Mutating a minibinder against phosphinothricin acetyltransferase

The target is bacterial phosphinothricin acetyltransferase: MTARFEMRDARQDDGAALARIYNHYIRETVITFEVEELGDAEMSARVTKIQAAGLPWLVAERDGAVRGFAYAGPFRERAAYAHTLETSVYLDLAARGSGLGTALFAELFARLADLDQGHSPHAPVHALMGVIALPNDASVALHERFGMKHVGTFPEVGRKFDRWIDVGYWQATLD

The starting minibinder is: GPLRYVPEPEADAMSRDDLKALLREKVDGLIDEIAERGDNPKSPMQVFLTFQILLLVNAIKRS

Modelled complex:
Amino acid sequence: MTARFEMRDARQDDGAALARIYNHYIRETVITFEVEELGDAEMSARVTKIQAAGLPWLVAERDGAVRGFAYAGPFRERAAYAHTLETSVYLDLAARGSGLGTALFAELFARLADLDQGHSPHAPVHALMGVIALPNDASVALHERFGMKHVGTFPEVGRKFDRWIDVGYWQATLD
Amino acid sequence: GPLRYVPEPEADAMSRDDLKALLREKVDGLIDEIAERGDNPKSPMQVFLTFQILLLVNAIKRS
């Protein structure tokens, strides 16, 4: 029996823990297309930007440590996209395979369902997009477990580590 | 508790506040199940809780 993951909103003093988790993916994976590591303050500023837009940035803790995070941001910048969000989940390496991604997605979906009626300044949410560098069977399985459907793959649209990378798109349309 | 099945017609008849409370129970139930038994996407309990979460998310959006 392990301790329960505790979910909470991100705080400004989470920047170091979030940057540490995220910078692993920047350095070692294609899961993010960012290529330059973030400082703590820049990560905190990103949290502020998401929360100021009325969107959730969640942190999961277990055993006194940040184990992962999830947030929703704009899918695209042009105004007609305002009702579509892109979801993101990043897990501490040691927490992979522990169900943390499932727990974070469950909490995130719950938070996003209520945006329209809460005190959020964000436009009503119509669709959620998962954008996945392929192959990534774990991420695909997580997205599909939460009812998201594959809607397309763009071959070779990314480049990192001197490789061309396919990007797949999974979508849930909310009623 | 989190294991009571709520069919779509019942969810559509619930108030938004009641839907939110029920959704919280289902999410907490899933998180607790993972802590107790590990993540198992084929577990009938975890399949049920995930299905209920998605049903309630959509009911809240329609409310």

Each binding verdict rests on the interface of a predicted structure, so structures and outcomes alike are computed, not measured.

1. Problem: With the starting binder as the parent sequence, what follows from L to Y at position 23, D to E at position 32 and K to I at position 61? Solution: Predicted binding is greatly reduced, with no reliable pose, so the parent sequence stays. The binder's K61 hydrogen-bonds to the backbone of target V125, which an isoleucine side chain cannot do. Tyrosine may also crowd target A110, where L23 rests.

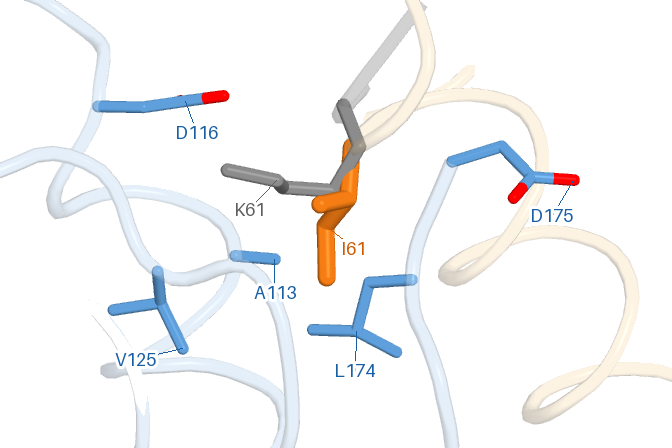
K to I at position 61 near target V125 and D175, with the old side chain gray, the new one orange and target residues blue. In every panel, a dashed line is a polar contact in that particular model; the text goes by what most predictions agree on, which may be fewer bonds.

2. Problem: How does helix 2 take R to V at position 24, D to L at position 28 and D to T at position 32? Solution: These mutations are predicted to weaken binding severely and are dropped. The original residues form salt bridges, R24 with target E107 and both aspartates with target R4. The mutant's placement is uncertain, but losing those charge pairs is a plausible cause.

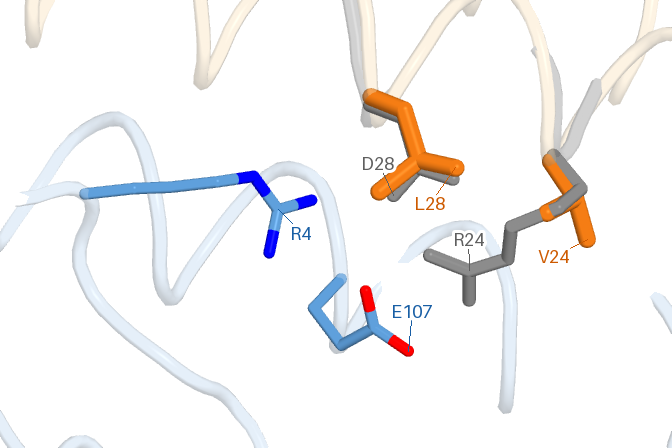
R to V at position 24 and D to L at position 28, overlaid on the parent pose by target R4 and E107.

3. Problem: What about R to Y at position 24, I to T at position 60 and K to R at position 61? Solution: Predicted binding falls sharply, and the parent sequence stands. No dependable complex emerges, though tyrosine cannot keep the salt bridge to target E107, and threonine offers target A113 less nonpolar surface than I60 does.

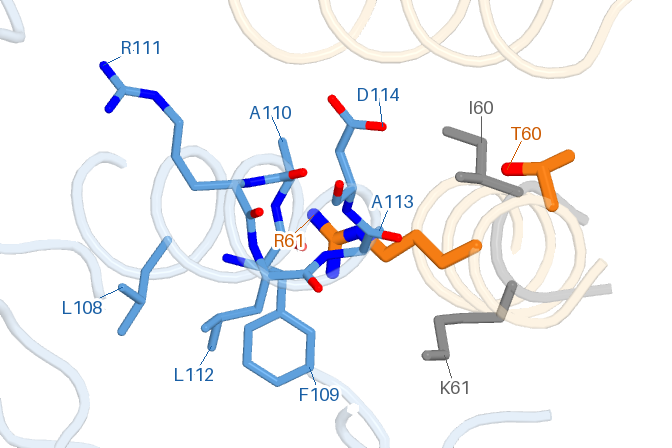
K to R at position 61 and I to T at position 60, overlaid on the parent pose along target L108 to D114.

4. Problem: Suppose we make A to V at position 35, E to T at position 36 and L to I at position 54? Solution: Predicted binding is much weaker, and the mutant, which lacks a clear pose, is discarded. The binder's A35 makes backbone hydrogen bonds with target T2, while L54 lies against target F109 and F146. All three replacements branch near the backbone, which may strain the helices or spoil these fits.

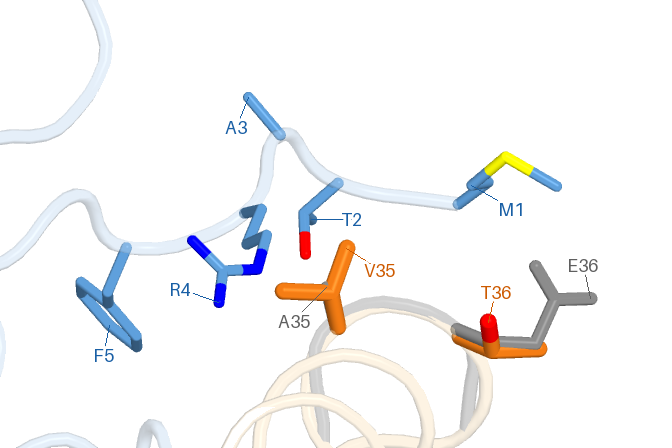
A to V at position 35 and E to T at position 36, overlaid on the parent pose by target M1 to F5.

5. Problem: What comes of R to V at position 24, I to M at position 31 and I to T at position 60? Solution: A large loss of predicted binding leaves the parent sequence in place. The binder's I31 nestles against target R4, M7 and A103. Flexible methionine might fit less well, and valine cannot pair with target E107, but there is no trustworthy pose to check.

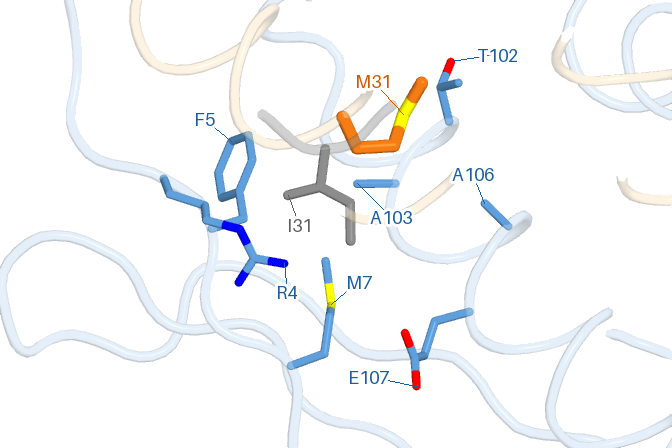
I to M at position 31, overlaid on the parent pose among target R4, M7 and A103.

6. Problem: How do R to M at position 24, I to L at position 60 and K to H at position 61 fare? Solution: They are predicted to weaken binding greatly and are not kept. The mutant cannot be placed reliably. It gives up positive charge near target E107 and D175, which probably suits these acidic patches poorly.

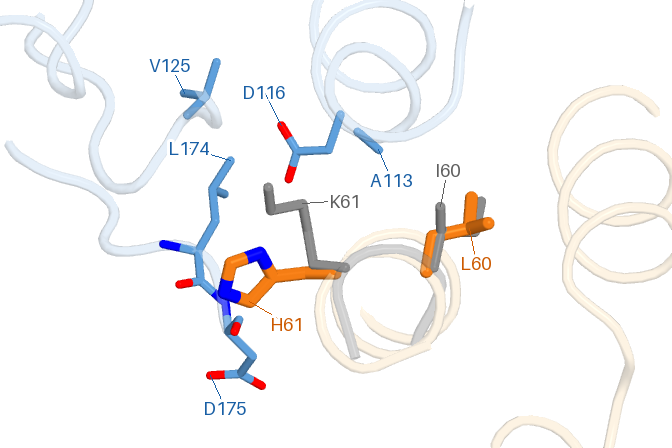
K to H at position 61 and I to L at position 60, overlaid on the parent pose near target A113, V125 and D175.

7. Problem: What happens with I to Q at position 31, D to Y at position 32 and T to Q at position 50? Solution: Predicted binding is reduced, so the parent sequence remains. Q31 trades nonpolar packing for a hydrogen bond to target R4, while Y32 only grazes that arginine, losing the salt bridge. Q50 still meets target R145 but leaves F146. Hydrogen bonds from binder A35 to target T2 and from binder Q46 to target R145 also go, and the new bond apparently cannot compensate.

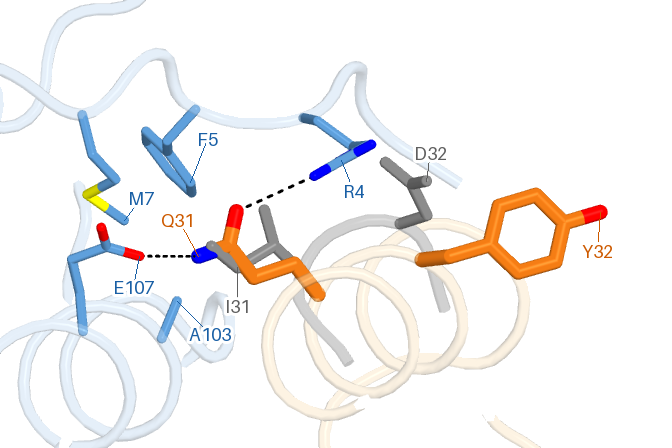
I to Q at position 31 and D to Y at position 32, near target R4, M7 and A103.

8. Problem: Where do N to E at position 40, T to W at position 50 and N to R at position 58 lead? Solution: The mutant has weaker predicted binding and is set aside. W50 reaches target T102 as well as R145 and F146, while E40 in the loop finds no lasting partner. R58 hydrogen-bonds to the backbone of target T173 instead of D175, and binder R62 loses its salt bridge to D175. Those losses may outweigh the added packing.

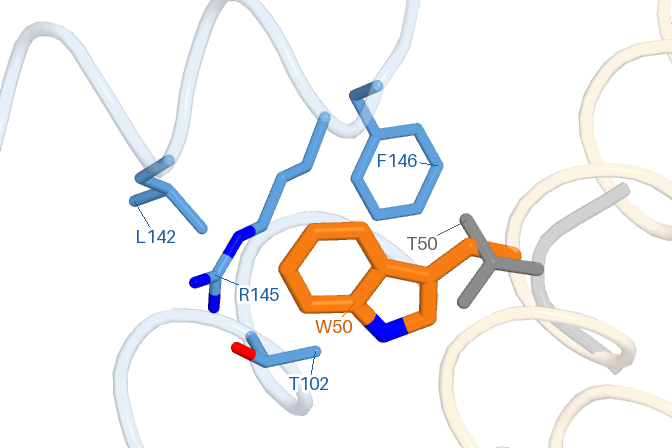
T to W at position 50, beside target T102, R145 and F146.

9. Problem: What is the effect of D to W at position 28, D to M at position 39 and P to E at position 41? Solution: Predicted binding declines, and the parent sequence is retained. W28 lies against target R4 and F5 but forfeits a salt bridge, and binder I31 loses touch with target R4 and M7. In the loop, M39 and E41 merely brush target R145, where D39 supplies a salt bridge and P41 packing. Bulk seems a poor substitute for complementary charge here.

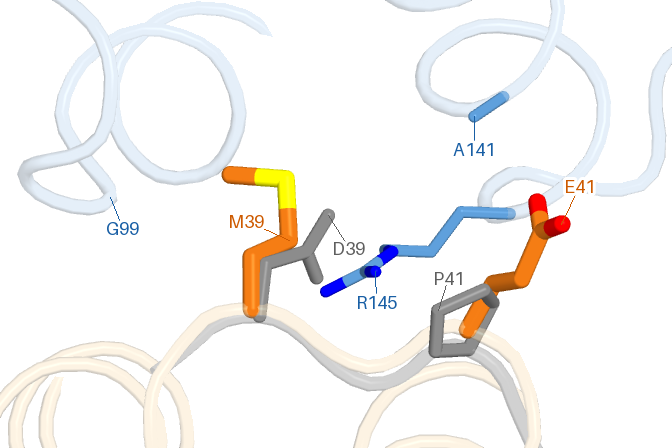
D to M at position 39 and P to E at position 41 near target G99, A141 and R145, with the parent overlaid on the mutant's pose.

10. Problem: And L to V at position 23, D to E at position 32 and D to Y at position 39? Solution: Predicted binding drops steeply, and none is carried forward. The pose is unresolved, but valine may fall short of target A110, and tyrosine cannot reproduce the salt bridge from D39 to target R145.

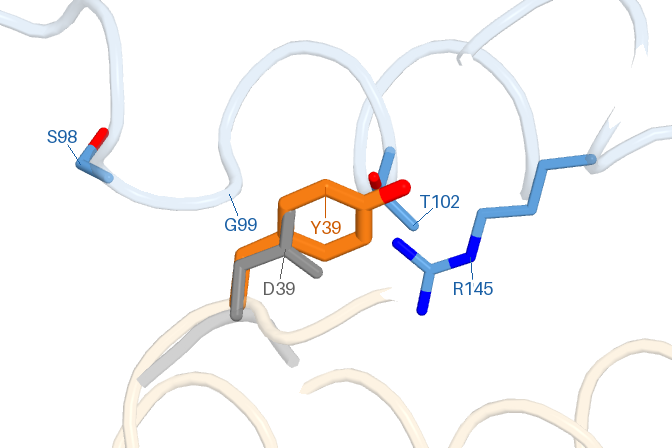
D to Y at position 39, overlaid on the parent pose by target G99, T102 and R145.

11. Problem: What should we expect from R to A at position 24, D to S at position 39 and L to F at position 54? Solution: This set is predicted to weaken binding substantially and is rejected. It removes the charged partners of target E107 and R145, and may force a rigid ring against target F109 and F146. No convincing pose is available to test either idea.

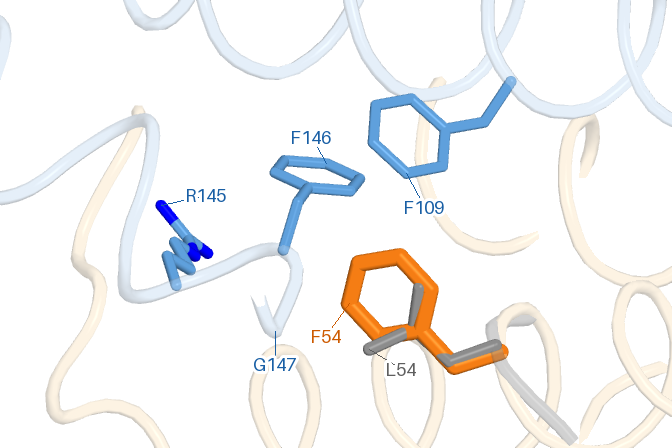
L to F at position 54, overlaid on the parent pose by target F109 and F146.

12. Problem: How does the binder respond to D to E at position 17, F to N at position 51 and K to R at position 61? Solution: Predicted binding is far weaker, with no settled pose, so the parent sequence holds. Neither D17 nor F51 consistently touches the target, and arginine preserves the charge of K61, so contacts explain little. Perhaps F51 supports the binder's own fold.

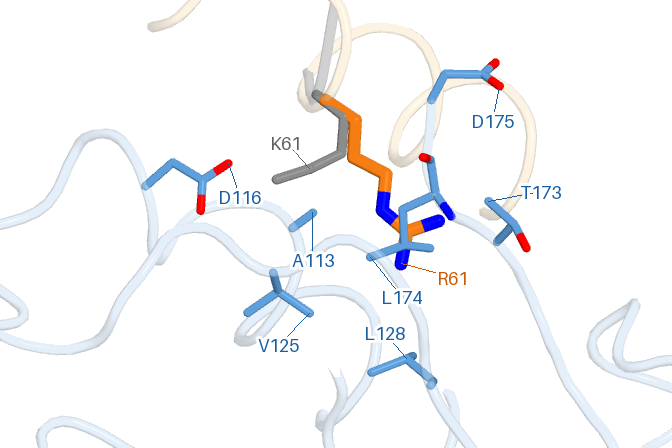
K to R at position 61, overlaid on the parent pose near target D116, V125 and D175.

13. Problem: What results from R to Q at position 24, N to D at position 40 and K to R at position 61? Solution: Predicted binding is improved, and this mutant becomes the parent sequence. Q24 holds target E107 by a hydrogen bond in place of a salt bridge, and no longer puts positive charge beside target R111. R61 keeps the backbone bond to target V125 and adds packing on A113 and a salt bridge with D116. D40, like N40, only skims target R145. Binder N58 and R62 lose some contact with target D175, and binder D28 now lies near the like-charged target E107, costs that seem affordable. Since R61 also appears in mutants 3 and 12, it does not guarantee a gain.

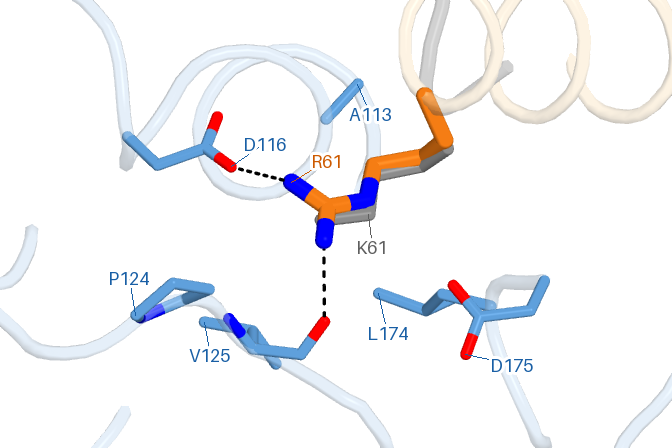
K to R at position 61, among target A113, D116, V125 and L174.

14. Problem: What do E to K at position 8, Q to R at position 24 and D to E at position 39 do? Solution: They reduce predicted binding, so mutant 13 remains the parent sequence. R24 regains its salt bridge with target E107, and K8 in helix 1 has no stable target contact. E39, like D39 in this parent, touches target G99, hydrogen-bonds to T102 and pairs with R145. These contacts do not account for the decline.

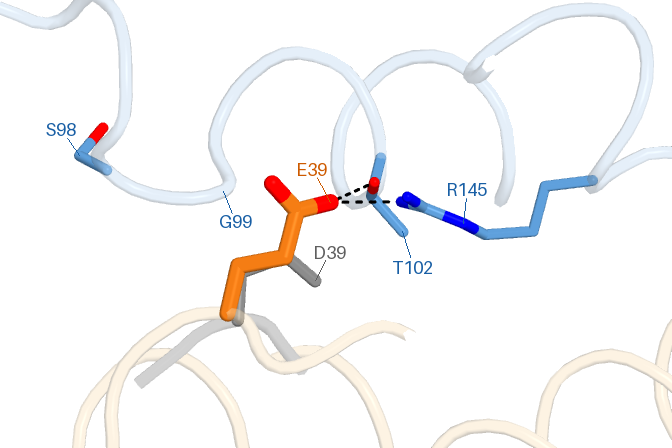
D to E at position 39, beside target G99, T102 and R145.

15. Problem: What if helix 2 receives R to I at position 16, V to W at position 27 and I to Q at position 34? Solution: Predicted binding suffers heavily, with no credible pose, and the mutant is dropped. Isoleucine cannot keep the salt bridges from R16 to target D114 and D116. Tryptophan may be too large against target A106 and E107, and glutamine too polar where I34 meets target G99 and T102.

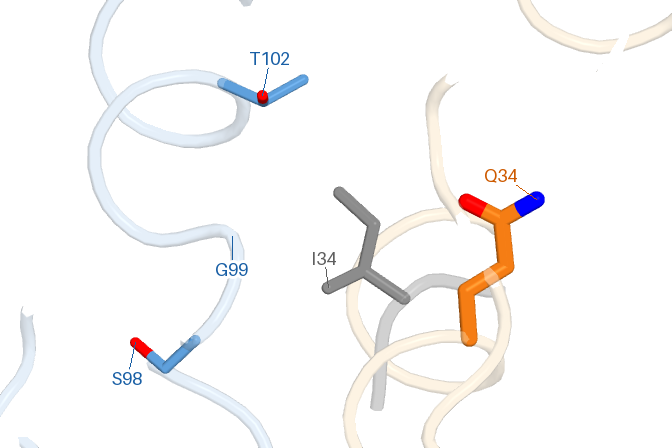
I to Q at position 34, overlaid on the parent pose by target S98, G99 and T102.

16. Problem: How about D to S at position 39, L to Q at position 54 and I to V at position 60? Solution: Predicted binding is greatly reduced, and the parent sequence is unchanged. Although the mutant's placement is doubtful, serine lacks the charge to pair with target R145. Glutamine probably suits target F109 and F146 poorly, and valine has less reach toward target A113.

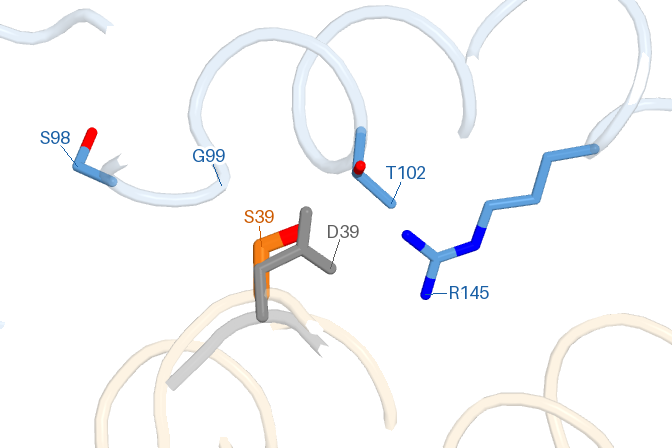
D to S at position 39, overlaid on the parent pose near target T102 and R145.

17. Problem: What follows from G to A at position 29, R to H at position 37 and T to I at position 50? Solution: Together they are predicted to strengthen binding, and all are kept. I50 rests on target R145 and F146 as T50 does, but its wholly nonpolar side chain may better match the arginine's stem and the aromatic ring. Binder N58 also regains contact with target D175. Positions 29 and 37 have no regular target partner before or after, though alanine may steady helix 2. No mutant separates these contributions.

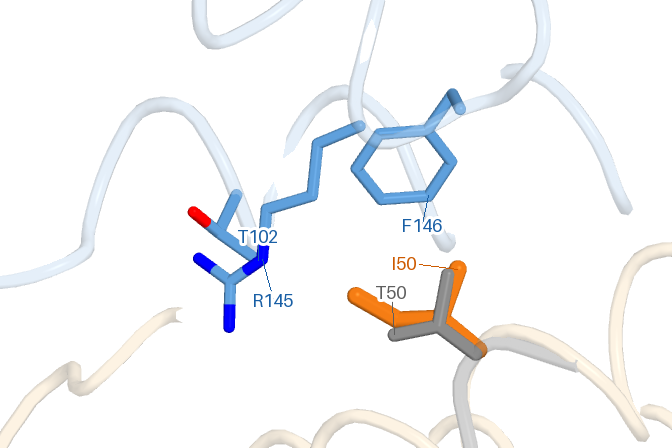
T to I at position 50, beside target T102, R145 and F146.

The best design combines the mutations of mutants 13 and 17, and its predicted binding is far stronger than at the start: GPLRYVPEPEADAMSRDDLKALLQEKVDALIDEIAEHGDDPKSPMQVFLIFQILLLVNAIRRS

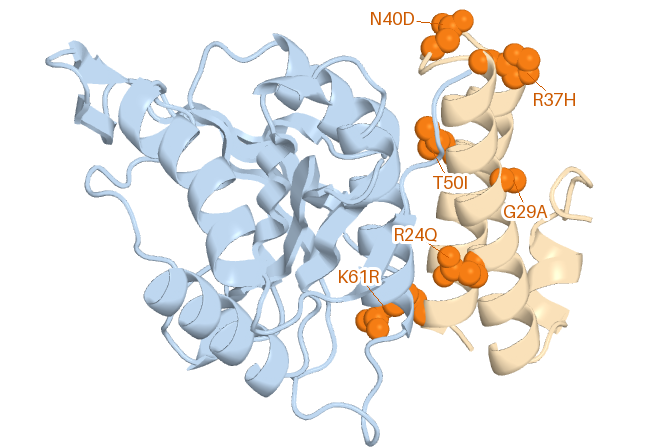
The final complex, with the target pale blue, the binder pale orange and side chains that differ from the start as orange spheres.

What, then, does this target want? The predictions favor a nonpolar face built from two binder helices. On helix 2, L23, V27, I31 and I34 cover target A110, A106, A103 and G99. On helix 3, I50, L54, V57 and I60 cover target F146, F109 and A113. Medium-sized aliphatic side chains serve throughout.

Around that face, the models favor matched polar groups: basic R16 and K20 for target D114, acidic D28 and D32 for target R4, and D39 with Q46 for target R145. Neutral Q24 bonds to target E107, small A35 sits close to target T2, and long R61 reaches the backbone of target V125, although its salt bridge to D116 is absent from the final model.

The predictions disfavor combinations that strip away the binder's acidic anchors or put polar or bulky residues on its nonpolar face. Because every mutant carries three mutations, each preference at a single position remains an inference.